Exploring a nanobody interface with a DUF3253 protein

The target, a DUF3253 domain-containing protein from Actinomycetes: MSGASSPGRDGERSRLLAHVRREPHPGGVADVDEVLERTIGALLDQRRPDASICPSEAARAVDPEGWRELMPAARAAAGRLAAAGEAEVTQGGEVVDVATARGPVRVRRPR

The starting nanobody: EVQLVESGGGVVQPGRSLRLSCAASGFTLSRYIMHWVRQAPGKGLEWIGNIYLVGVTDYNPSLKSLVTISRDDSTNTLYLQMNSLRAEDTAIYYCARITSLLRDSPNDYWGKGTLVTVSS

This is the structural model for those sequences.
């Protein structure tokens, strides 16, 4: 019998994860918006000063299997960082407003 | 083979601090989201917090001022620092590799746990 866990243990752990995901927690697992902002910052700080990232890199770092569902939140997090003067959102190297931009964007530290 | 082995539990007096360790083998800790979870006697599982791939941490708000999660990538070891321990912190403490908070995953792994007893 292969597998990481028995059905009973998998069920208990799955119920924990579902419970955590559905209950609001200030600063907890369900508060993904703050985590995405901090993740974008950490990714930028770990790169060369002139580097940019895609918001999907932050989404994947937070949830590698469910990252597509996080994309609107990741873009919004990039927008909040830009509004705070901590990042710039770009398309084709030009700074844009993430709220009105269509299509893929990149995020970088301000010049 | 993926293995998670917790250690550092035992009996401690209220008000003291304790650091738990989780030695990981079969995978690189910094490539996965790692969690600490506990279960008090007669109660359900309670999420303590996690550490993301890039080192960002997040905590259960009710525990945030009392706990700190860190990892040492050179020893592939996850840590839970607990301060100002109380009787209600008596529990089995587990480390877990949990891939997604939005989706169940067959690749989630749990350690066997380490018992912490906070008693006078």
């Amino acid at each position: 019998m292969s597998g990481a866990s028995s059905p009973g243990r998998d069920g208990e752990r799955s119920r924990l994860l579902a419970h955590v995901r559905r209950e609001p927690h200030p600063g907890g697992v369900a508060d993904v918006d703050e985590v995405l902002e901090r993740t974008i910052g950490a990714l930028l700080d770990q790169r060369r000063p002139d580097a940019s990232i895609c918001p999907s890199e932050a989404a994947r770092a937070v949830d590698p299997e469910g990252w597509r569902e996080l994309m609107p939140a990741a873009r919004a997090a990039a927008g909040r960082l830009a509004a705070a003067g901590e990042a710039e959102v770009t398309q084709g190297g030009e700074v844009v407003d993430v709220a009105t931009a269509r299509g893929p964007v990149r995020v970088r530290r301000p010049r | 083979e993926v293995q998670l082995v917790e250690s550092g539990g035992g009996v401690v007096q209220p008000g003291r601090s304790l650091r738990l360790s989780c030695a990981a083998s079969g995978f690189t800790l910094s490539r996965y989201i790692m969690h600490w979870v506990r279960q008090a006697p007669g109660k359900g599982l309670e999420w303590i917090g996690n550490i993301y791939l890039v080192g960002v941490t997040d905590y259960n708000p009710s525990l945030k001022s009392l706990v700190t999660i860190s990892r040492d990538d050179s020893t592939n070891t996850l840590y839970l620092q607990m301060n100002s321990l109380r009787a209600e912190d008596t529990a089995i403490y587990y480390c877990a590799r949990i891939t997604s908070l939005l989706r169940d995953s067959p690749n989630d792994y749990w350690g066997k746990g380490t018992l912490v007893t906070v008693s006078s």

The site is mostly helical. The nanobody's CDR2 loop lies against target Val35, Arg38 and Val62, its CDR3 loop meets target Arg21 and an acidic stretch containing Asp63, Glu65 and Glu69, and its framework covers target Leu16. Residues are numbered sequentially along each chain, with no antibody scheme, and every swap is in the nanobody. All structures and binding effects here are computed, with nothing measured. Each step starts from the best design so far, called the parent.

Q: What does Leu102Tyr/Arg103Trp do in CDR3? Leu102 rests against target Asp63, Gly66, Glu69 and Leu70, and Arg103 forms a salt bridge with that Glu69.

A: The pair is predicted to impair binding. The nanobody shifts, Tyr102 moves to target Val32 and Val62, and Trp103 hydrogen-bonds to target Arg21, Asp63 and Gly66. These contacts may not repay the lost salt bridge, though either swap could be responsible.

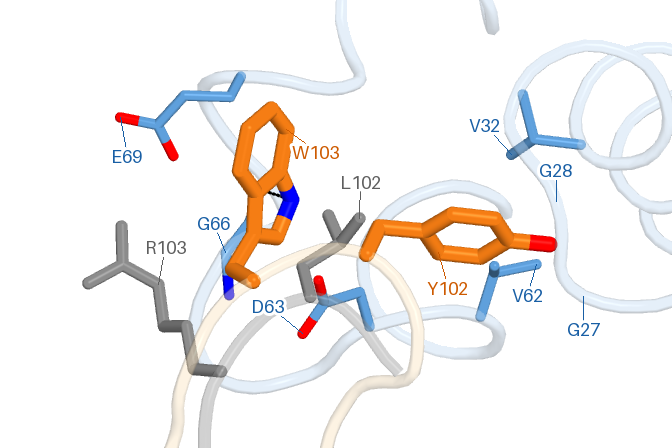
Leu102Tyr/Arg103Trp, with old side chains in gray, new ones in orange, and target residues including Val32, Asp63 and Glu69 in blue. These views use one predicted model apiece and draw its polar contacts as dashes; only those that persist from model to model count as bonds in the text.

Q: How does Ser105Tyr/Tyr109Trp fare? In CDR3, Ser105 hydrogen-bonds to target Glu65, while Tyr109 has no regular partner.

A: Predicted binding is about the same, and the parent stays. In a shifted pose, Tyr105 lies against target Glu65 and Trp109 makes no lasting contact. The new packing may roughly offset lost hydrogen bonding.

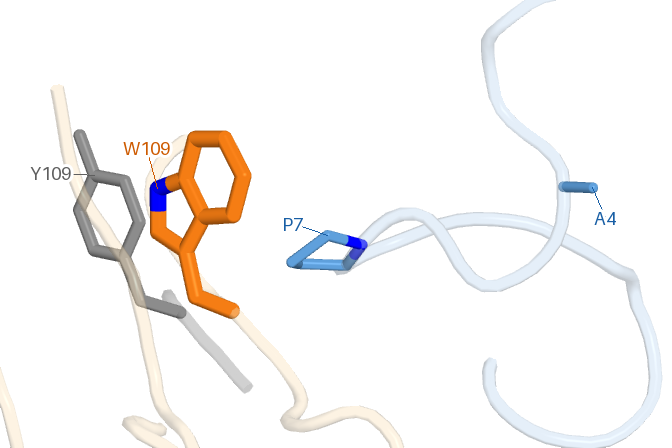
Tyr109Trp with target Ala4 and Pro7.

Q: What about Ile33Phe/Ser100Asp? Ile33 in CDR1 grazes target residues Ala61 to Pro64, and Ser100 in CDR3 hydrogen-bonds to target Asp63.

A: This is computed to be strongly unfavorable, and no reliable complex emerges. An aspartate beside target Asp63 would bring two negative charges together, although the larger phenylalanine could also contribute.

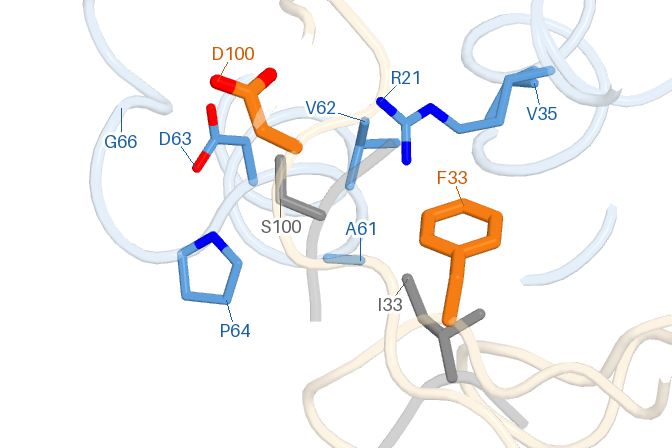
Ile33Phe/Ser100Asp with target Ala61, Val62, Asp63 and Pro64.

Q: And Ile33Ala alone, which shortens the side chain skimming target Ala61 to Pro64?

A: The swap is computed to be neutral and is not kept. Ala33 has no persistent contact, suggesting that the isoleucine's light touch contributes little here.

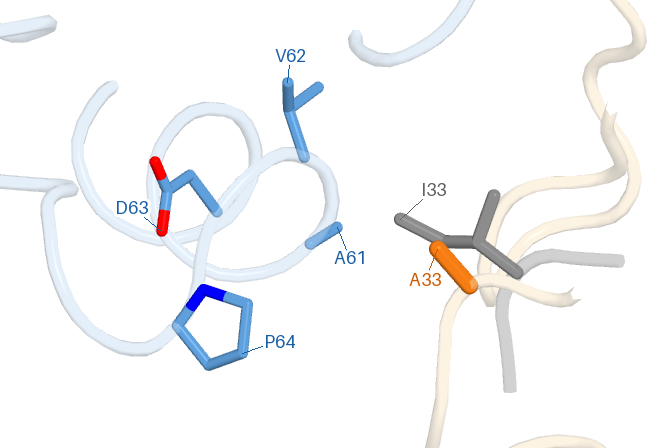
Ile33Ala beside target residues Ala61 to Pro64.

Q: What happens with Leu101Ile? This CDR3 leucine leans on target Arg21 and hydrogen-bonds to it through its backbone.

A: The variant is predicted to bind more tightly and becomes the parent. Ile101 directs both its packing and its backbone hydrogen bond to target Asp63. Isoleucine branches closer to the backbone than leucine, which may favor a loop shape that faces the acidic stretch.

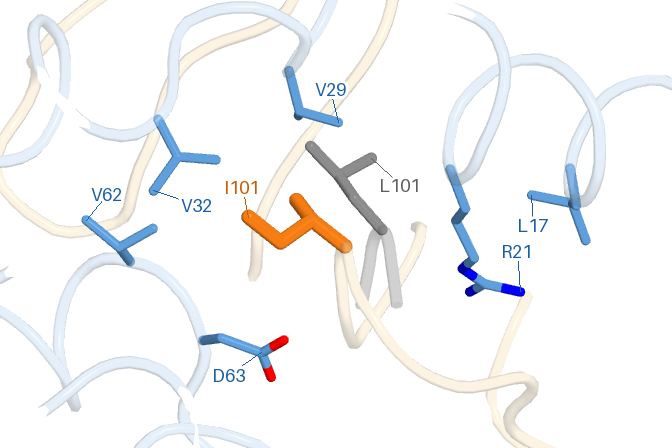
Leu101Ile with target Leu17, Arg21, Val62 and Asp63.

Q: Next door, what does Leu102Asn do? Leu102 touches target Asp63, Gly66 and Leu70, with a backbone hydrogen bond to the aspartate.

A: It is predicted to impair binding. Asn102 only brushes target Arg21 and Asp63, and neighboring Ile101 loses its backbone bond too. The leucine's nonpolar packing probably helps hold this stretch of backbone in place.

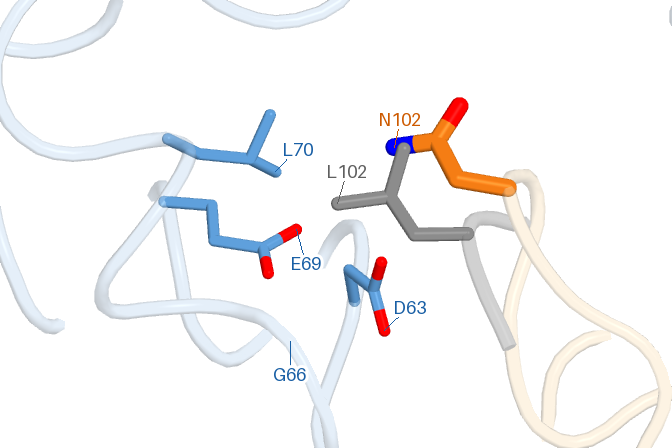
Leu102Asn with target Asp63, Gly66, Glu69 and Leu70.

Q: What is the effect of Ser100Val? In this parent, Ser100 hydrogen-bonds to target Asp63, contacts target Glu65 and makes a backbone bond to target Arg21.

A: The design is predicted to bind far more weakly, with no convincing bound arrangement. Valine adds bulk and has no hydroxyl to offer the aspartate, and both may matter.

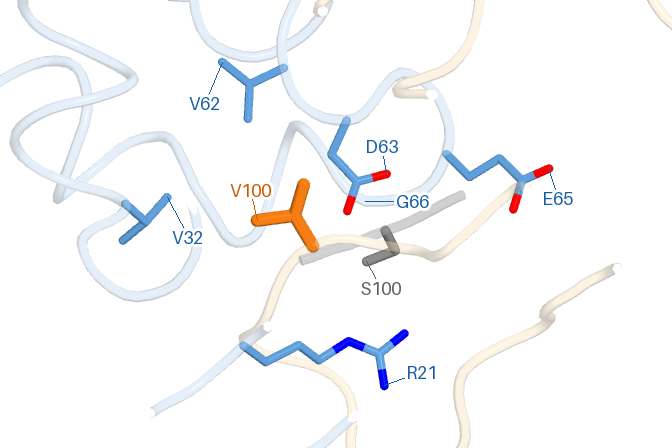
Ser100Val with target Arg21, Asp63 and Glu65.

Q: In CDR2, how does Tyr52Val/Leu53Trp fare? Tyr52 sits on target Val35 and Val62, while Leu53 lightly touches target Ala61 and Pro64.

A: Together the swaps are computed to be highly unfavorable, and the nanobody cannot be placed with confidence. Valine may be too short to span the two target valines, or tryptophan too large for its spot.

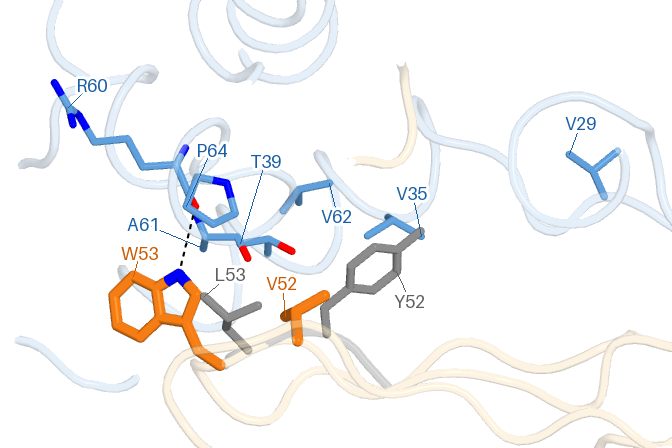
Tyr52Val/Leu53Trp with target Val35, Ala61, Val62 and Pro64.

Q: What follows from Asp104Pro/Asp108Arg? Both CDR3 aspartates form salt bridges with target Arg21.

A: The pair is predicted to improve binding and joins Ile101 in the parent. Both bridges vanish as the pose shifts. Pro104 just reaches target Glu65, Arg108 has no stable partner, and Arg103 settles against target Gly66. These contacts hardly explain the gain. A less negative loop may suit the acidic stretch, and proline may stiffen it, but neither swap is tested alone.

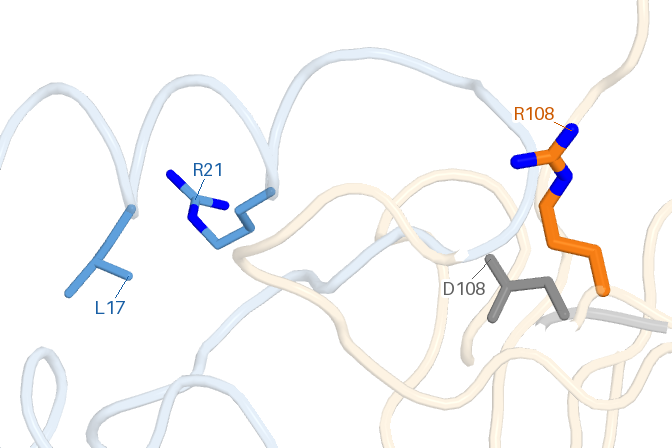
Asp108Arg with target Leu17 and Arg21.

Q: What does the charge reversal Asp58Arg do in CDR2, where Asp58 touches target Val35?

A: It is predicted to impair binding severely. Arg58 keeps that contact and gains a salt bridge to target Asp31, but the nanobody moves and Arg103 leaves target Gly66. Accommodating the long side chain may cost more than the bridge returns.

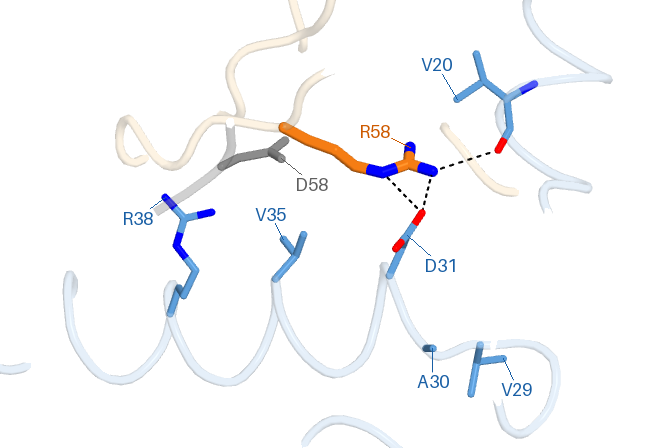
Asp58Arg with target Asp31, Val35 and Arg38.

Q: How about Thr57Ser/Ser100Ile? The backbone of Thr57 in CDR2 hydrogen-bonds to target Arg38, and Ser100 engages target Asp63 and Glu65.

A: Much weaker binding is predicted, without a trustworthy pose. Isoleucine, like valine, removes the hydroxyl at position 100, making it the likelier cause, though Ser57 cannot be cleared.

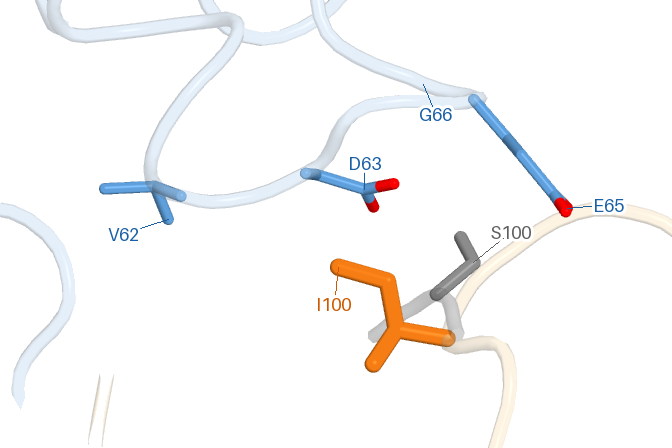
Ser100Ile laid onto the parent's pose, with target Asp63, Glu65 and Gly66.

Q: What comes of Val56Tyr/Tyr59Lys in CDR2? Val56 nestles against target Val35 and Arg38, while Tyr59 makes no consistent contact.

A: The combination is computed to be very unfavorable. Tyr56 hydrogen-bonds to the backbone of target Arg38 but leaves target Val35, and Lys59 scarcely reaches target Gly28. Thr57 and Asp58 also lose their contacts, so the large ring may be displacing CDR2.

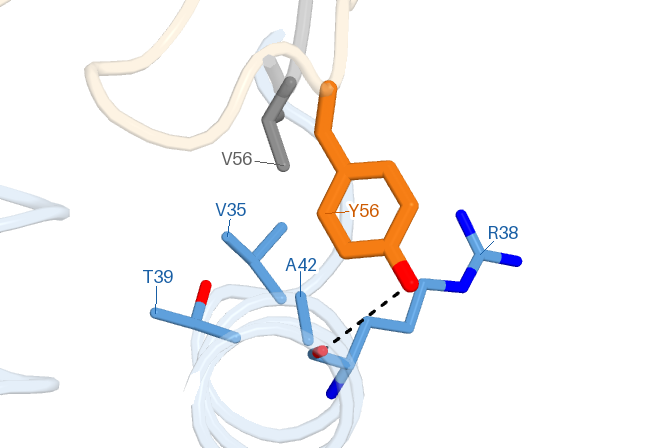
Val56Tyr with target Val35, Arg38, Thr39 and Ala42.

Q: What does Ser100Thr do? It adds a methyl group to the serine that hydrogen-bonds to target Asp63 and touches target Glu65.

A: The variant is predicted to bind much more weakly. Thr100 retains both contacts, yet the pose shifts and Arg103 comes off target Gly66. The local contacts do not explain so large a loss, though the methyl might strain this parent's loop.

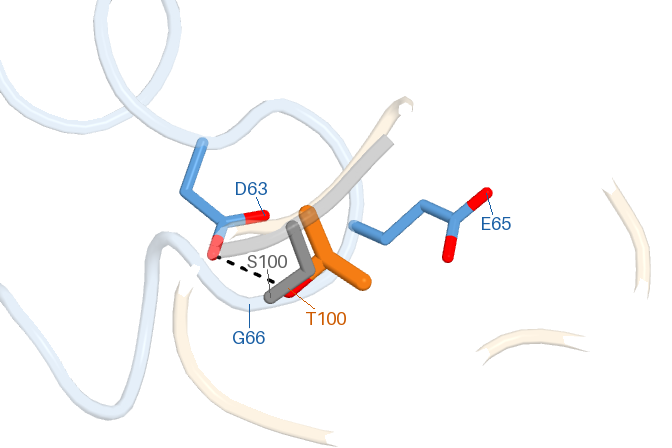
Ser100Thr with target Asp63, Glu65 and Gly66, the parent laid onto the new pose.

Q: And Asn50His, at a CDR2 position with no sustained target contact?

A: This swap is computed to be strongly unfavorable. His50 also finds no partner, while Ile33 and Leu53 gain contact with target Pro64, Asp58 bridges to target Arg38, and Arg103 loses target Gly66. The contacts leave the result unexplained, and the cause could lie within the nanobody.

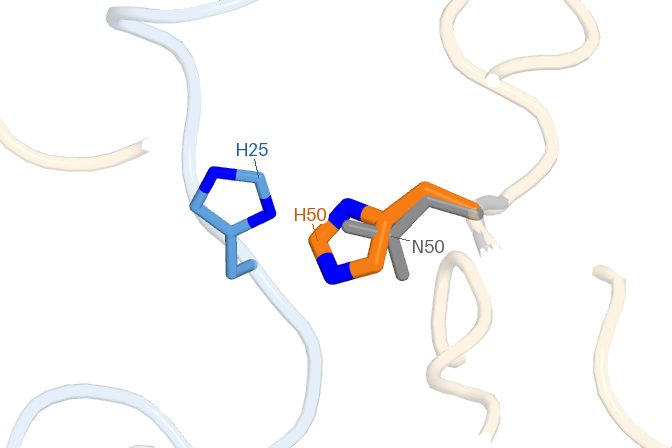
Asn50His with target His25, the parent laid onto the new pose.

Q: How does Thr57Trp/Asp58Ile fare? Thr57 makes its backbone bond to target Arg38, and Asp58 lies against target Val35.

A: The pair is predicted to impair binding greatly, leaving no dependable model of the complex. Two bulky, nonpolar replacements may distort this part of CDR2, but their effects cannot be separated.

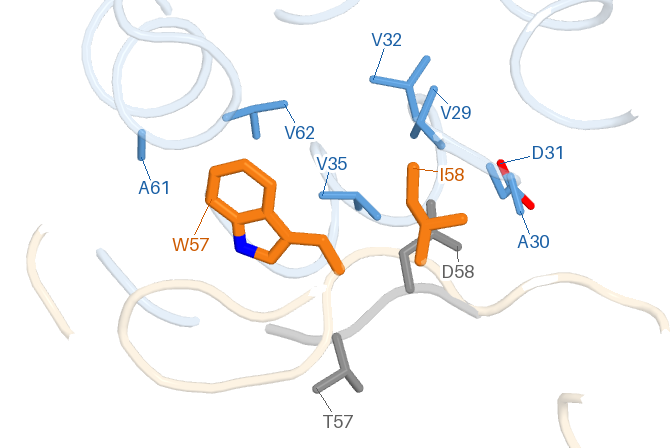
Thr57Trp/Asp58Ile laid onto the parent's pose, with target Asp31, Val32 and Val35.

Q: What about Ile98Leu/Ile101Arg in CDR3? Ile98 now has no regular target contact, while Ile101 touches target Asp63 and bonds to it through its backbone.

A: Binding is predicted to be far weaker, and the pose is uncertain. Arginine complements aspartate in charge, but it may not support the loop shape that isoleucine does. Leu98 could also disturb the loop.

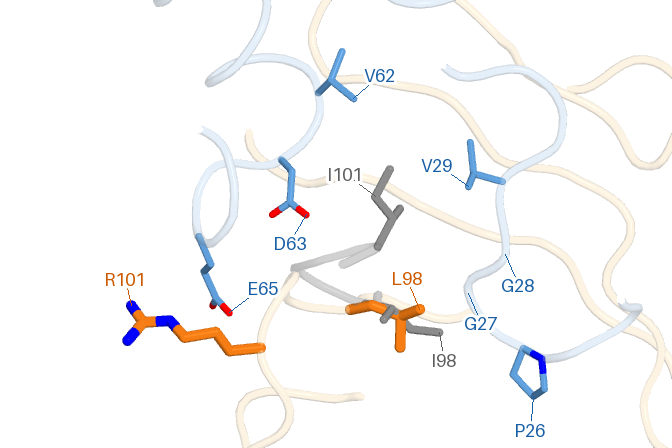
Ile98Leu/Ile101Arg laid onto the parent's pose, with target Val62, Asp63 and Glu65.

Q: What happens when Ile101Leu restores the original residue at this contact with target Asp63?

A: The reversal is computed to be highly unfavorable. Leu101 keeps the backbone hydrogen bond but loses the packing, and the nanobody shifts. Isoleucine now comes out ahead in two backgrounds, suggesting that side-chain shape matters here.

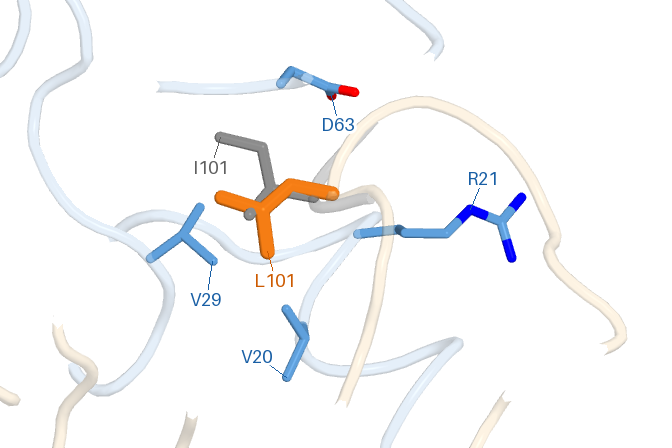
Ile101Leu with target Arg21 and Asp63, the parent laid onto the new pose.

Q: What does Ile98Thr/Ser100Thr do? Ile98 lacks a steady partner, and Ser100 meets target Asp63 and Glu65.

A: The pair is predicted to improve binding and is carried forward. Thr100 keeps the serine's contacts, Ile33 and Leu53 close onto target Pro64, and Leu53 also meets target Ala61. Since Ser100Thr alone fares poorly in the same parent, Thr98 makes the difference in this pairing, despite having no lasting target contact. It may give the loop room for the extra methyl, but its effect alone is unknown.

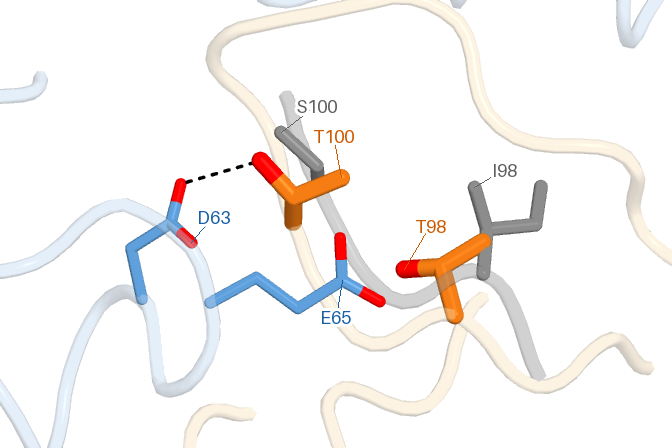
Ile98Thr/Ser100Thr with target Asp63 and Glu65, the earlier parent laid onto the new pose.

Q: How does Tyr52Arg/Asp58Asn fare? Tyr52 covers target Val35 and Val62, while Asp58 touches target Val35 and sits close to the like-charged target Asp31.

A: The variant is predicted to bind far more weakly. Arg52 still reaches both valines and hydrogen-bonds to the backbone of target Val62, and Asn58 removes the like-charge pairing. However, the pose shifts, Val56 leaves target Val35 and Leu102 loses its bond to target Asp63. Those losses may outweigh the local gains.

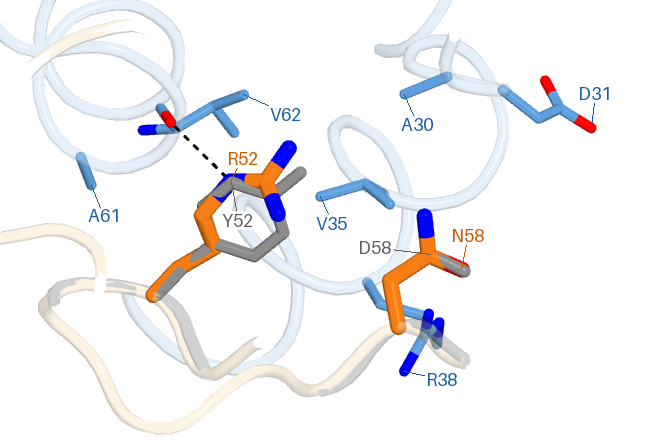
Tyr52Arg/Asp58Asn with target Asp31, Val35 and Val62, the parent laid onto the new pose.

The best design carries Ile98Thr/Ser100Thr/Leu101Ile/Asp104Pro/Asp108Arg. It is predicted to bind far more tightly than the starting nanobody, and its interface is modelled with confidence.

Its sequence: EVQLVESGGGVVQPGRSLRLSCAASGFTLSRYIMHWVRQAPGKGLEWIGNIYLVGVTDYNPSLKSLVTISRDDSTNTLYLQMNSLRAEDTAIYYCARTTTILRPSPNRYWGKGTLVTVSS

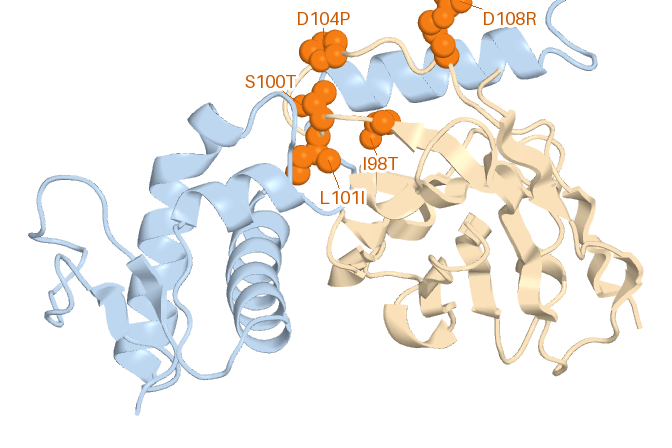
The whole final complex, with the target in pale blue, the nanobody in pale orange and the changed side chains as orange spheres.

The predictions favor a CDR3 shaped to fit target Asp63 and Glu65. Nanobody Thr99 hydrogen-bonds to the glutamate, a small hydroxyl side chain at position 100 bonds to the aspartate, and Ile101 and Leu102 add packing and backbone bonds. Threonine at 100 is favored only alongside Thr98. Pro104 and Arg108 together are preferred to two aspartates, even at the cost of salt bridges.

In CDR2, the predictions favor keeping aromatic Tyr52 across target Val35 and Val62, nonpolar Leu53 on target Ala61 and Pro64, and compact residues at 56 to 58 along target Val35 and Arg38. Framework Leu45 and Trp110 cover target Leu16, though neither is varied.

The computed results argue against nonpolar or acidic residues at nanobody position 100, leucine at 101, asparagine at 102, histidine at 50 and bulky replacements at 56 to 58, with some of that evidence coming from paired swaps. A new salt bridge or hydrogen bond appears to be worth little here if it pulls either loop out of position.